# A nanobody interface with an immunity protein 35 domain

A leucine projects from one helix of the target, offering a hydrophobic foothold in a site rich in arginine and lysine. The target is an Immunity protein 35 domain-containing protein from Streptomycetaceae, and the binder is a nanobody that engages it mainly through a long CDR3. All structures and effects on binding described here are inferred by computation, and none has been measured.

Target sequence: MDQDMIVLARVRLLGANRRVVRGAEGLWIYRLLAQVEPEVYGSKLAYVLVEVSASPLVRELPERRLALLDEAVEVAKALDMSNPYREKVLARALTARQRELEGRPAQPLTPGTPRS

Starting nanobody: EVQLVESGGGLVQPGGSLRLSCAASGFTVSSAYMYWVRQAPGKGLEWVSEIAPGSSTGKYPQSVRGRFTISRDNAKNTLYLQMNSLRPEDTAVYYCAKGPSDDLDPGSDDNGAVRGQGTLVTVSS

Predicted structure:
Amino acid sequence: MDQDMIVLARVRLLGANRRVVRGAEGLWIYRLLAQVEPEVYGSKLAYVLVEVSASPLVRELPERRLALLDEAVEVAKALDMSNPYREKVLARALTARQRELEGRPAQPLTPGTPRS
Amino acid sequence: EVQLVESGGGLVQPGGSLRLSCAASGFTVSSAYMYWVRQAPGKGLEWVSEIAPGSSTGKYPQSVRGRFTISRDNAKNTLYLQMNSLRPEDTAVYYCAKGPSDDLDPGSDDNGAVRGQGTLVTVSS
């Protein structure tokens, strides 16, 4: 882990002046911070992942939306059971992922070859 | 309410020294990540120093390492930046800052970071 990038991520939160950084910039910030302090930033990362999956950034990219939602579920599951926001962010991520899967078209020609 | 008040800035010649102070209220300086950041004219914020909760040593970027020292006085709830061997490129408004809070609801728009109003340091002949 690049320690200078961790400090940079914290400084960018300082520059937001109390406001949450959202979108793609928020993702890189919270991914970095959650790697070193998962119980502090993991719930925020899970929240922002779901938020970005519903954003214009990935509107036409269903594989990207599902990848973000899968990551959100995994990040939320990795939180300690005592984390006060774990259940909230896990439930939110699972609901969003289920909604995405229900809207996913049948698999006639996915980019990859089926593996199982 | 969290407040940070910086002082100690001024005009100094290249090679000179200054000590900046940051008086904090509304929280305990030793319990937070504390920062000095600076903003040169026409530029974005640049990290200058970090000190972790409970630590007596700071972290610095290459541009200031060996010249700048962050410290705190827990009895006075005050953060310091000792700046030595100052150069014209150190000219900036220097801000003391408290790092983001991690106890906020993840759906909140507030990240909890606070910085002061800044103190101007000018390094010029």

Residues are numbered sequentially along each chain, without an antibody numbering scheme. The leucine is target L14, which initially touches binder Y35, A97 and A113. Around it, binder E50, D105, D109 and D110 form salt bridges with target R10, K88, R22 and R18, respectively. Each variant is made from and compared with the template, meaning the best design so far.

## The middle of CDR3 and target Y85

With the CDR3 mutation P106->E, predicted binding is greatly reduced. In the template, the proline sits among target S43, K44, Y47, Y85 and V89, and its backbone accepts a hydrogen bond from K44. The variant cannot be placed reliably on the target, so its contacts are unknown. A flexible, charged glutamate is probably a poor substitute for a compact ring that both fills this partly aromatic recess and restrains the loop.

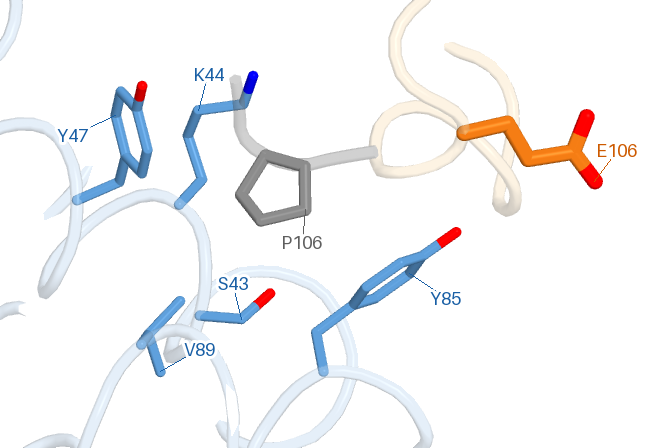
P106->E overlaid on the template's pose, with the old side chain in gray, the new one in orange, and target S43, K44, Y47, Y85 and V89 in blue. These views use one predicted model apiece and draw its polar contacts as dashes; a bond that most other predictions lack is treated as absent in the text.

One position earlier, D105->L makes the nanobody far less likely to bind, by the model. The aspartate lies against target Y85 and forms a salt bridge with K88, whereas the leucine variant has no dependable binding geometry. Leucine could in principle cover the tyrosine but cannot pair with the lysine, which suggests that the charge matters.

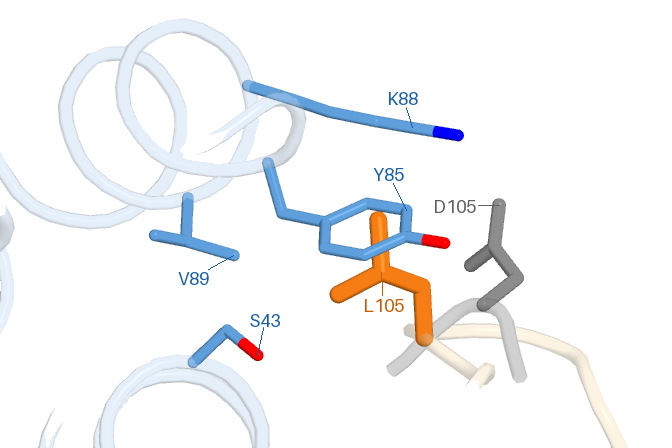
D105->L beside target S43, Y85, K88 and V89.

## CDR3 from target L14 to K44

Near the start of CDR3, G99->L brings a predicted gain and is carried forward. Glycine only grazes target L14, while leucine reaches R10, L13 and L14. The loop also adjusts: binder P100 moves from target L13 to V40, and binder D103 picks up contacts with target E39 and V40. The likely benefit is that a hydrophobic side chain now fills space beside the target's two leucines.

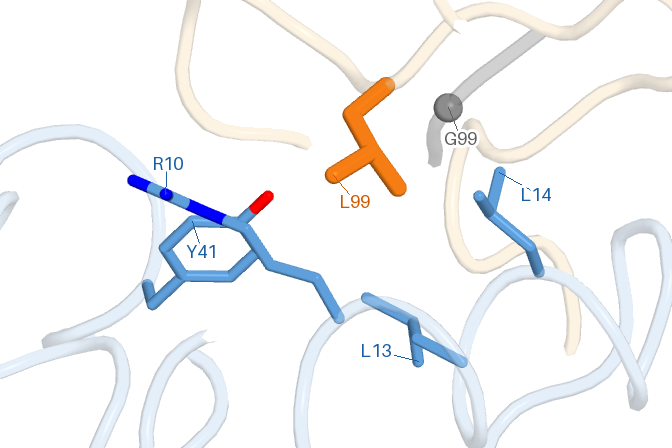
G99->L with target R10, L13, L14 and Y41.

On this new template, P100->I/L104->W/D105->M gives a large predicted loss. Beforehand, binder P100 rests on target V40 and Y41, and binder L104 lightly brushes target S43 and Y85. Binder D105 pairs with target K88 and hydrogen-bonds through its backbone to K44 and Y85. No trustworthy complex emerges for the variant. Removing the charge at 105 may be enough to explain this, as D105->L suggests, but the lost proline and bulky tryptophan could also contribute.

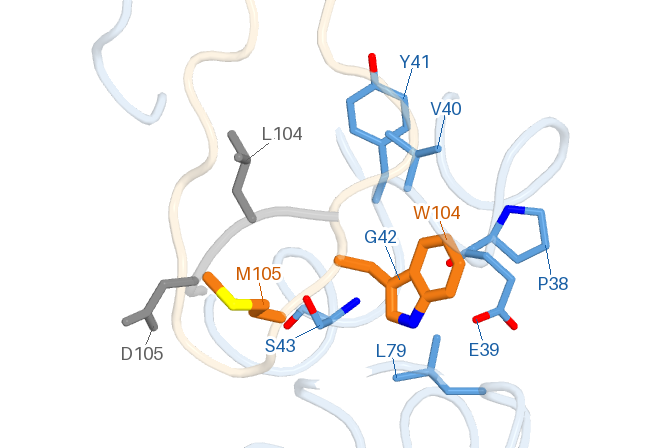
L104->W and D105->M superimposed on the template's pose, near target E39, V40, Y41 and S43.

Further along the loop, S108->I sharply reduces predicted binding. The serine's contact is a hydrogen bond from its backbone to target K44, and the variant's position on the target is uncertain. Isoleucine has the same backbone groups, so that contact alone does not explain the loss. Its larger, branched side chain may disfavor the local shape of the loop.

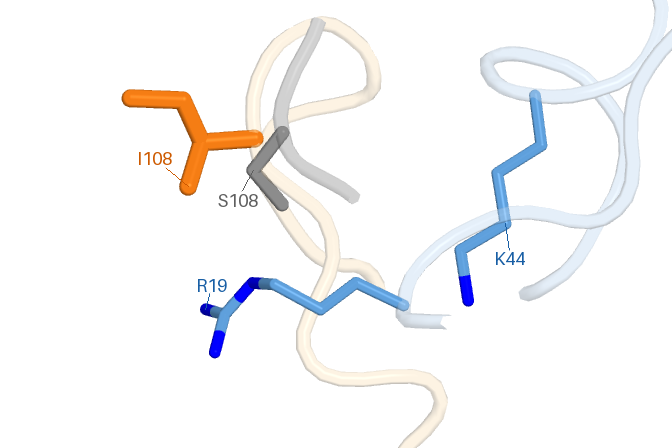
S108->I with target R19 and K44.

## CDR2 at the margin

The mutation A52->P leaves predicted binding essentially unchanged, and the template keeps its alanine. Neither residue makes a lasting contact with the target. Elsewhere, binder Y35 loses its packing against target R10, and binder W47 against target V11, apparently at little cost.

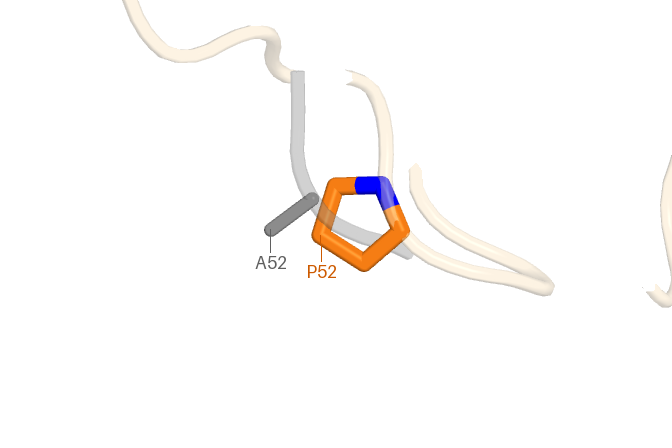
A52->P, with no target residue near enough to be drawn.

## CDR3 across the arginine-rich loop and neighboring helices

With D109->S in CDR3, the nanobody is about as likely to bind as before, by the model, and the mutation is not retained. In the template, the aspartate forms salt bridges with target R19 and R22 and hydrogen bonds to the backbone of V20. Serine keeps only the bond between the two backbones. Other contacts also lapse, including a hydrogen bond from binder N111 to target L13. The salt bridges may add little because water competes well for charges on a surface loop.

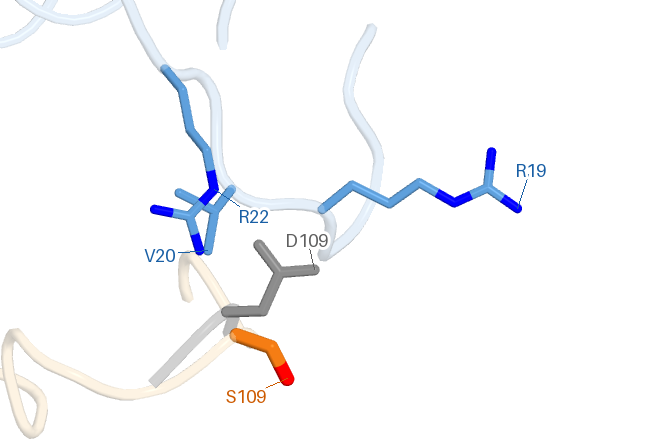
D109->S facing target R19, V20 and R22.

At the same position, D109->T yields no appreciable predicted gain or loss, so the aspartate stays. Threonine likewise gives up both salt bridges and preserves the main-chain hydrogen bond to target V20. Together, the two variants suggest that backbone placement matters more here than charge.

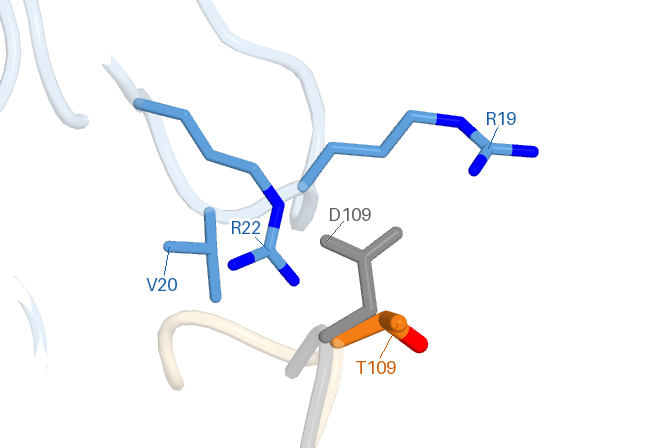
D109->T facing target R19, V20 and R22.

For P106->A/D109->E/N111->E, predicted binding is greatly reduced. In the template, binder N111 tucks against target L13, R18, R19 and V20 and hydrogen-bonds to the backbone at L13, R18 and R19. Glutamate is longer, and its charged side chain cannot donate such bonds. Alanine meanwhile removes the proline ring near target Y47 and Y85, although position 109 keeps its charge. The variant has no reliable bound arrangement; the changes at 106 and 111 are plausible causes, but their effects cannot be separated.

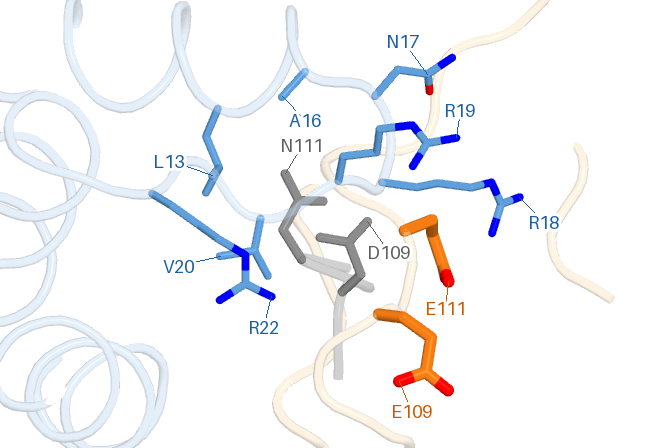
N111->E and D109->E overlaid on the template's pose, with target L13, R18, R19, V20 and R22.

The single mutation P106->L produces a large predicted loss. Proline nestles against target S43, Y47, Y85 and V89, while the leucine variant cannot be positioned with confidence. Since both leucine and glutamate fare badly, the requirement is probably proline's shape or backbone constraint, which hydrophobicity alone cannot supply.

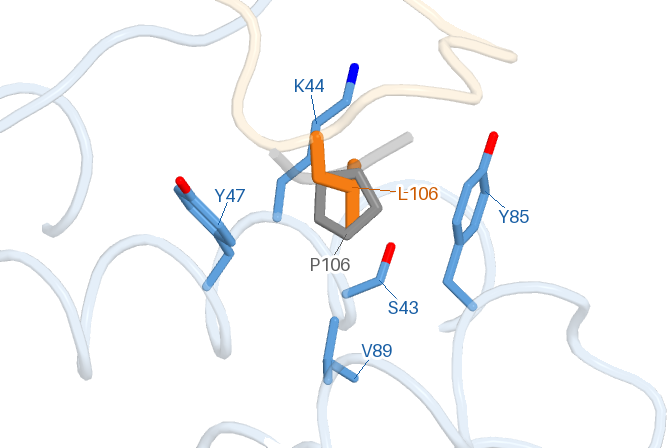
P106->L among target S43, K44, Y47, Y85 and V89.

Spanning CDR2 and CDR3, T57->Y/N111->P/A113->V is much less likely to bind, by the model. In the template, binder T57 has no persistent target contact, while binder A113 touches target L13 and L14 and pairs its backbone with that of R18. Proline at 111 removes both the side-chain amide and the backbone NH, which could undo the hydrogen bonding to the target loop. Valine might also crowd the leucines, but with three mutations and no credible complex, the cause remains open.

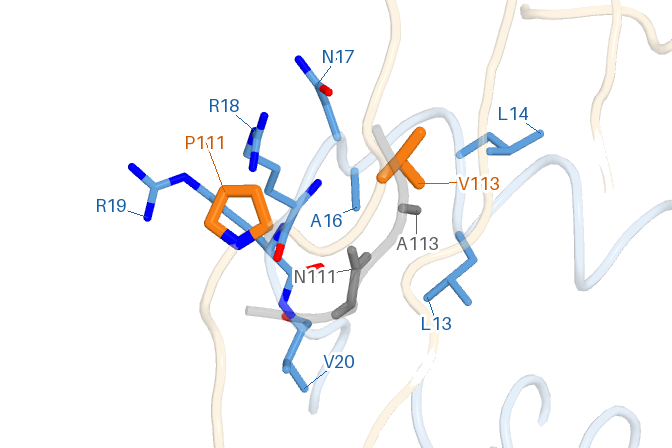
N111->P and A113->V set onto the template's pose, beside target L13, L14, R18, R19 and V20.

## CDR3 beside target V40 and N83

With D103->L, predicted binding is improved, and the variant becomes the template. Aspartate touches target E39, V40 and Y85 and hydrogen-bonds to S43 and N83. Leucine gives up those bonds and lies against target V40, N83, P84 and Y85. Binder P100 also loses its contacts with target V40 and Y41, and binder D105 its backbone bond to target K44. Nonpolar packing, perhaps with relief of repulsion from target E39, seems to outweigh these losses in this version of the loop.

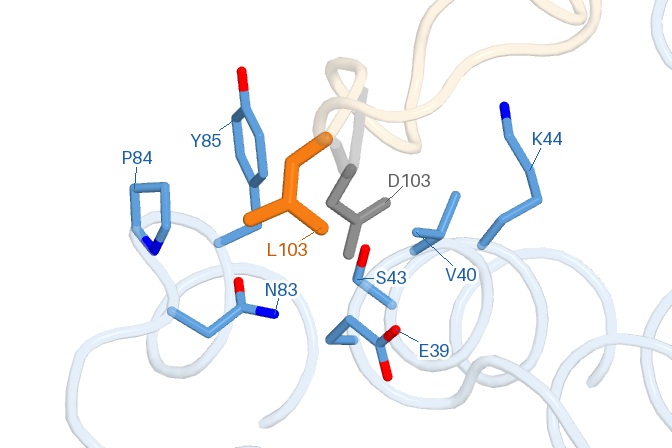
D103->L with target E39, V40, S43, N83, P84 and Y85.

The combination L99->F/L103->D/L104->S gives a large predicted gain, and all three mutations pass into the template. Phenylalanine at 99 contacts target R10 and L14, though no longer L13. The restored D103 regains its hydrogen bonds to target S43 and N83 and adds a salt bridge to K44. Serine at 104, replacing a leucine that scarcely met the target, hydrogen-bonds to the same lysine.

The surrounding contacts shift too. Target K44 loses its bonds to the backbone of binder P106 and S108, and target L14 exchanges binder Y35 for V37. Binder Y35 gains a hydrogen bond to target R10, and binder P100 returns to target V40. Serine may help aspartate engage the lysine, which could explain why leucine was preferred at 103 before. The aromatic ring at 99 could equally drive the gain, since none of the three mutations is tested alone on this template.

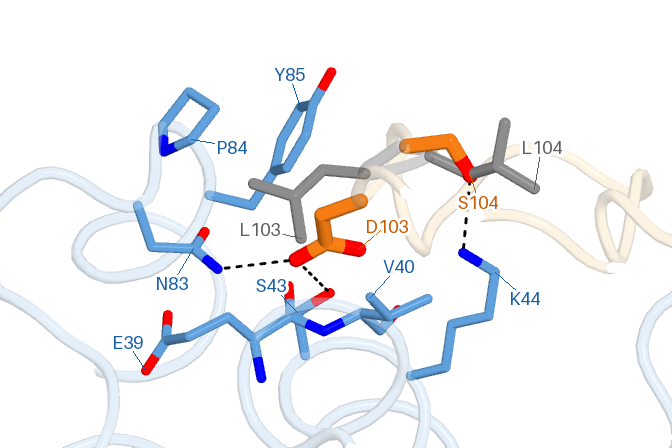
L103->D and L104->S with target V40, S43, K44, N83 and Y85.

## CDR2 near the target's N terminus

After K59->F, predicted binding is about the same, and lysine is kept. Although binder K59 touches target Q3 in the starting design, it has no stable contact in the current template, and phenylalanine makes none either. An aromatic ring appears to find nothing to rest against at this edge.

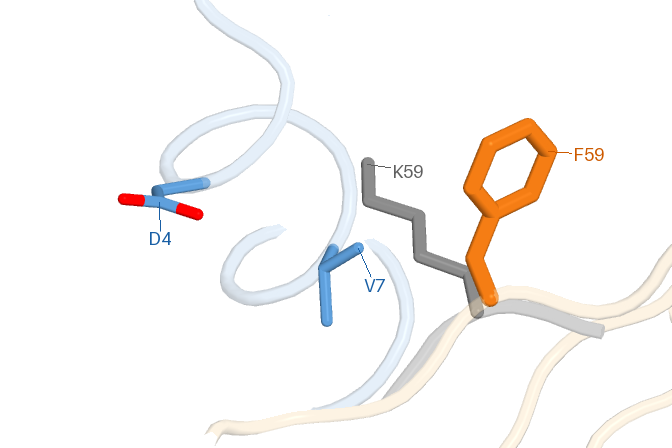
K59->F near target D4 and V7.

## CDR3 opposite target K88

The mutation D105->I greatly reduces predicted binding. Aspartate still lies on target Y85 and pairs with K88 in the template, while the isoleucine variant has no well-defined placement. The result echoes D105->L and suggests that the new contacts elsewhere cannot make up for a nonpolar residue here.

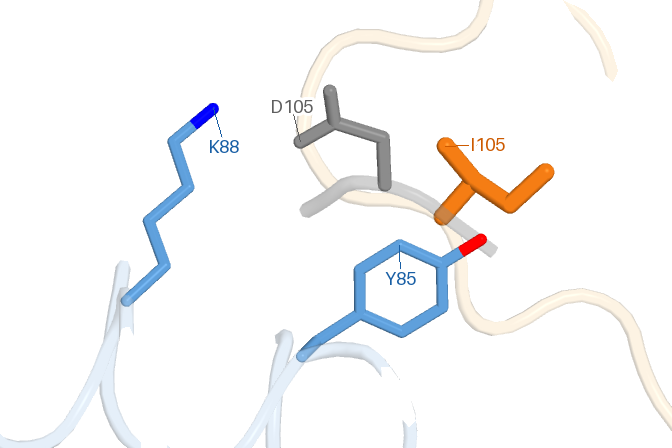
D105->I beside target Y85 and K88.

With F99->G/D105->N/N111->P, the nanobody is far less likely to bind, by the model. These mutations remove the ring that covers target R10 and L14, the charge that pairs with K88, and the amide that bonds to the backbone of L13 and R19. No convincing complex is obtained. Because three regions change together, the variant does not show whether asparagine alone could serve at 105.

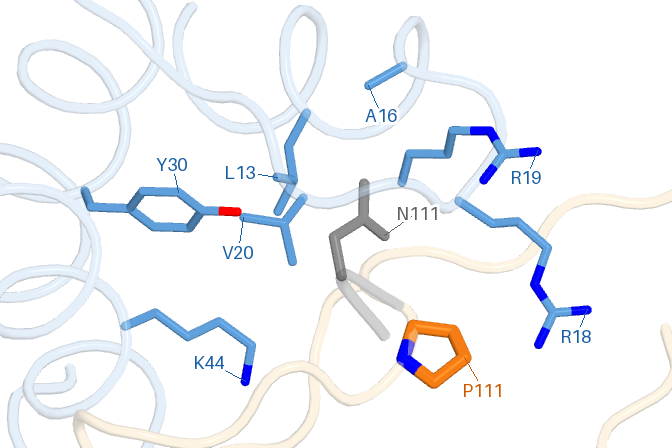
N111->P overlaid on the template's pose, with target L13, R18, R19, V20 and Y30.

## The interface as a whole

The best design overall is the template produced by L99->F/L103->D/L104->S. Since position 103 returns to aspartate, it differs from the start only by G99->F/L104->S. Its predicted binding is greatly improved over the start, and its interface is modelled with confidence.

Final nanobody: EVQLVESGGGLVQPGGSLRLSCAASGFTVSSAYMYWVRQAPGKGLEWVSEIAPGSSTGKYPQSVRGRFTISRDNAKNTLYLQMNSLRPEDTAVYYCAKFPSDDSDPGSDDNGAVRGQGTLVTVSS

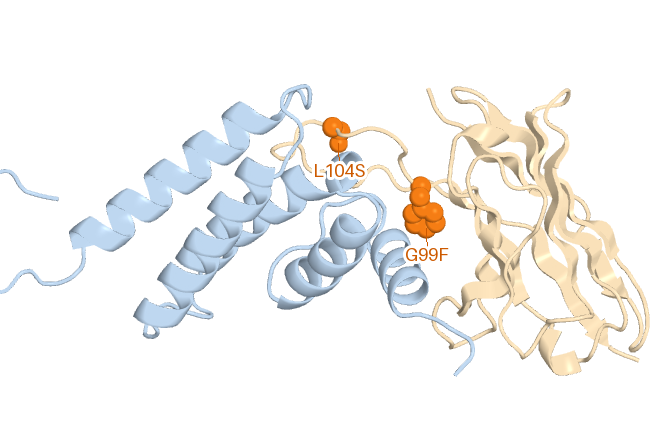
The whole final complex, with the target in pale blue, the binder in pale orange and the side chains from G99->F/L104->S as orange spheres.

The predictions favor a binder with a large hydrophobic side chain at 99, covering target L14 alongside binder V37, L45, A97 and A113. They favor proline at 106 against target Y47 and Y85, and aspartate at 105 opposite target K88. In the best combination, aspartate at 103 and a small polar serine at 104 share target K44, although leucine at 103 is preferred when 99 and 104 are also leucine. Binder N111 appears worth keeping for its hydrogen bonds to the target backbone, though it is only ever changed together with other residues.

Binder positions 52, 59 and 109 tolerate the substitutions tried, with no predicted benefit. The changes to avoid, by the model, are a nonpolar residue at 105, replacement of the proline at 106, and a bulky, branched side chain such as isoleucine at 108.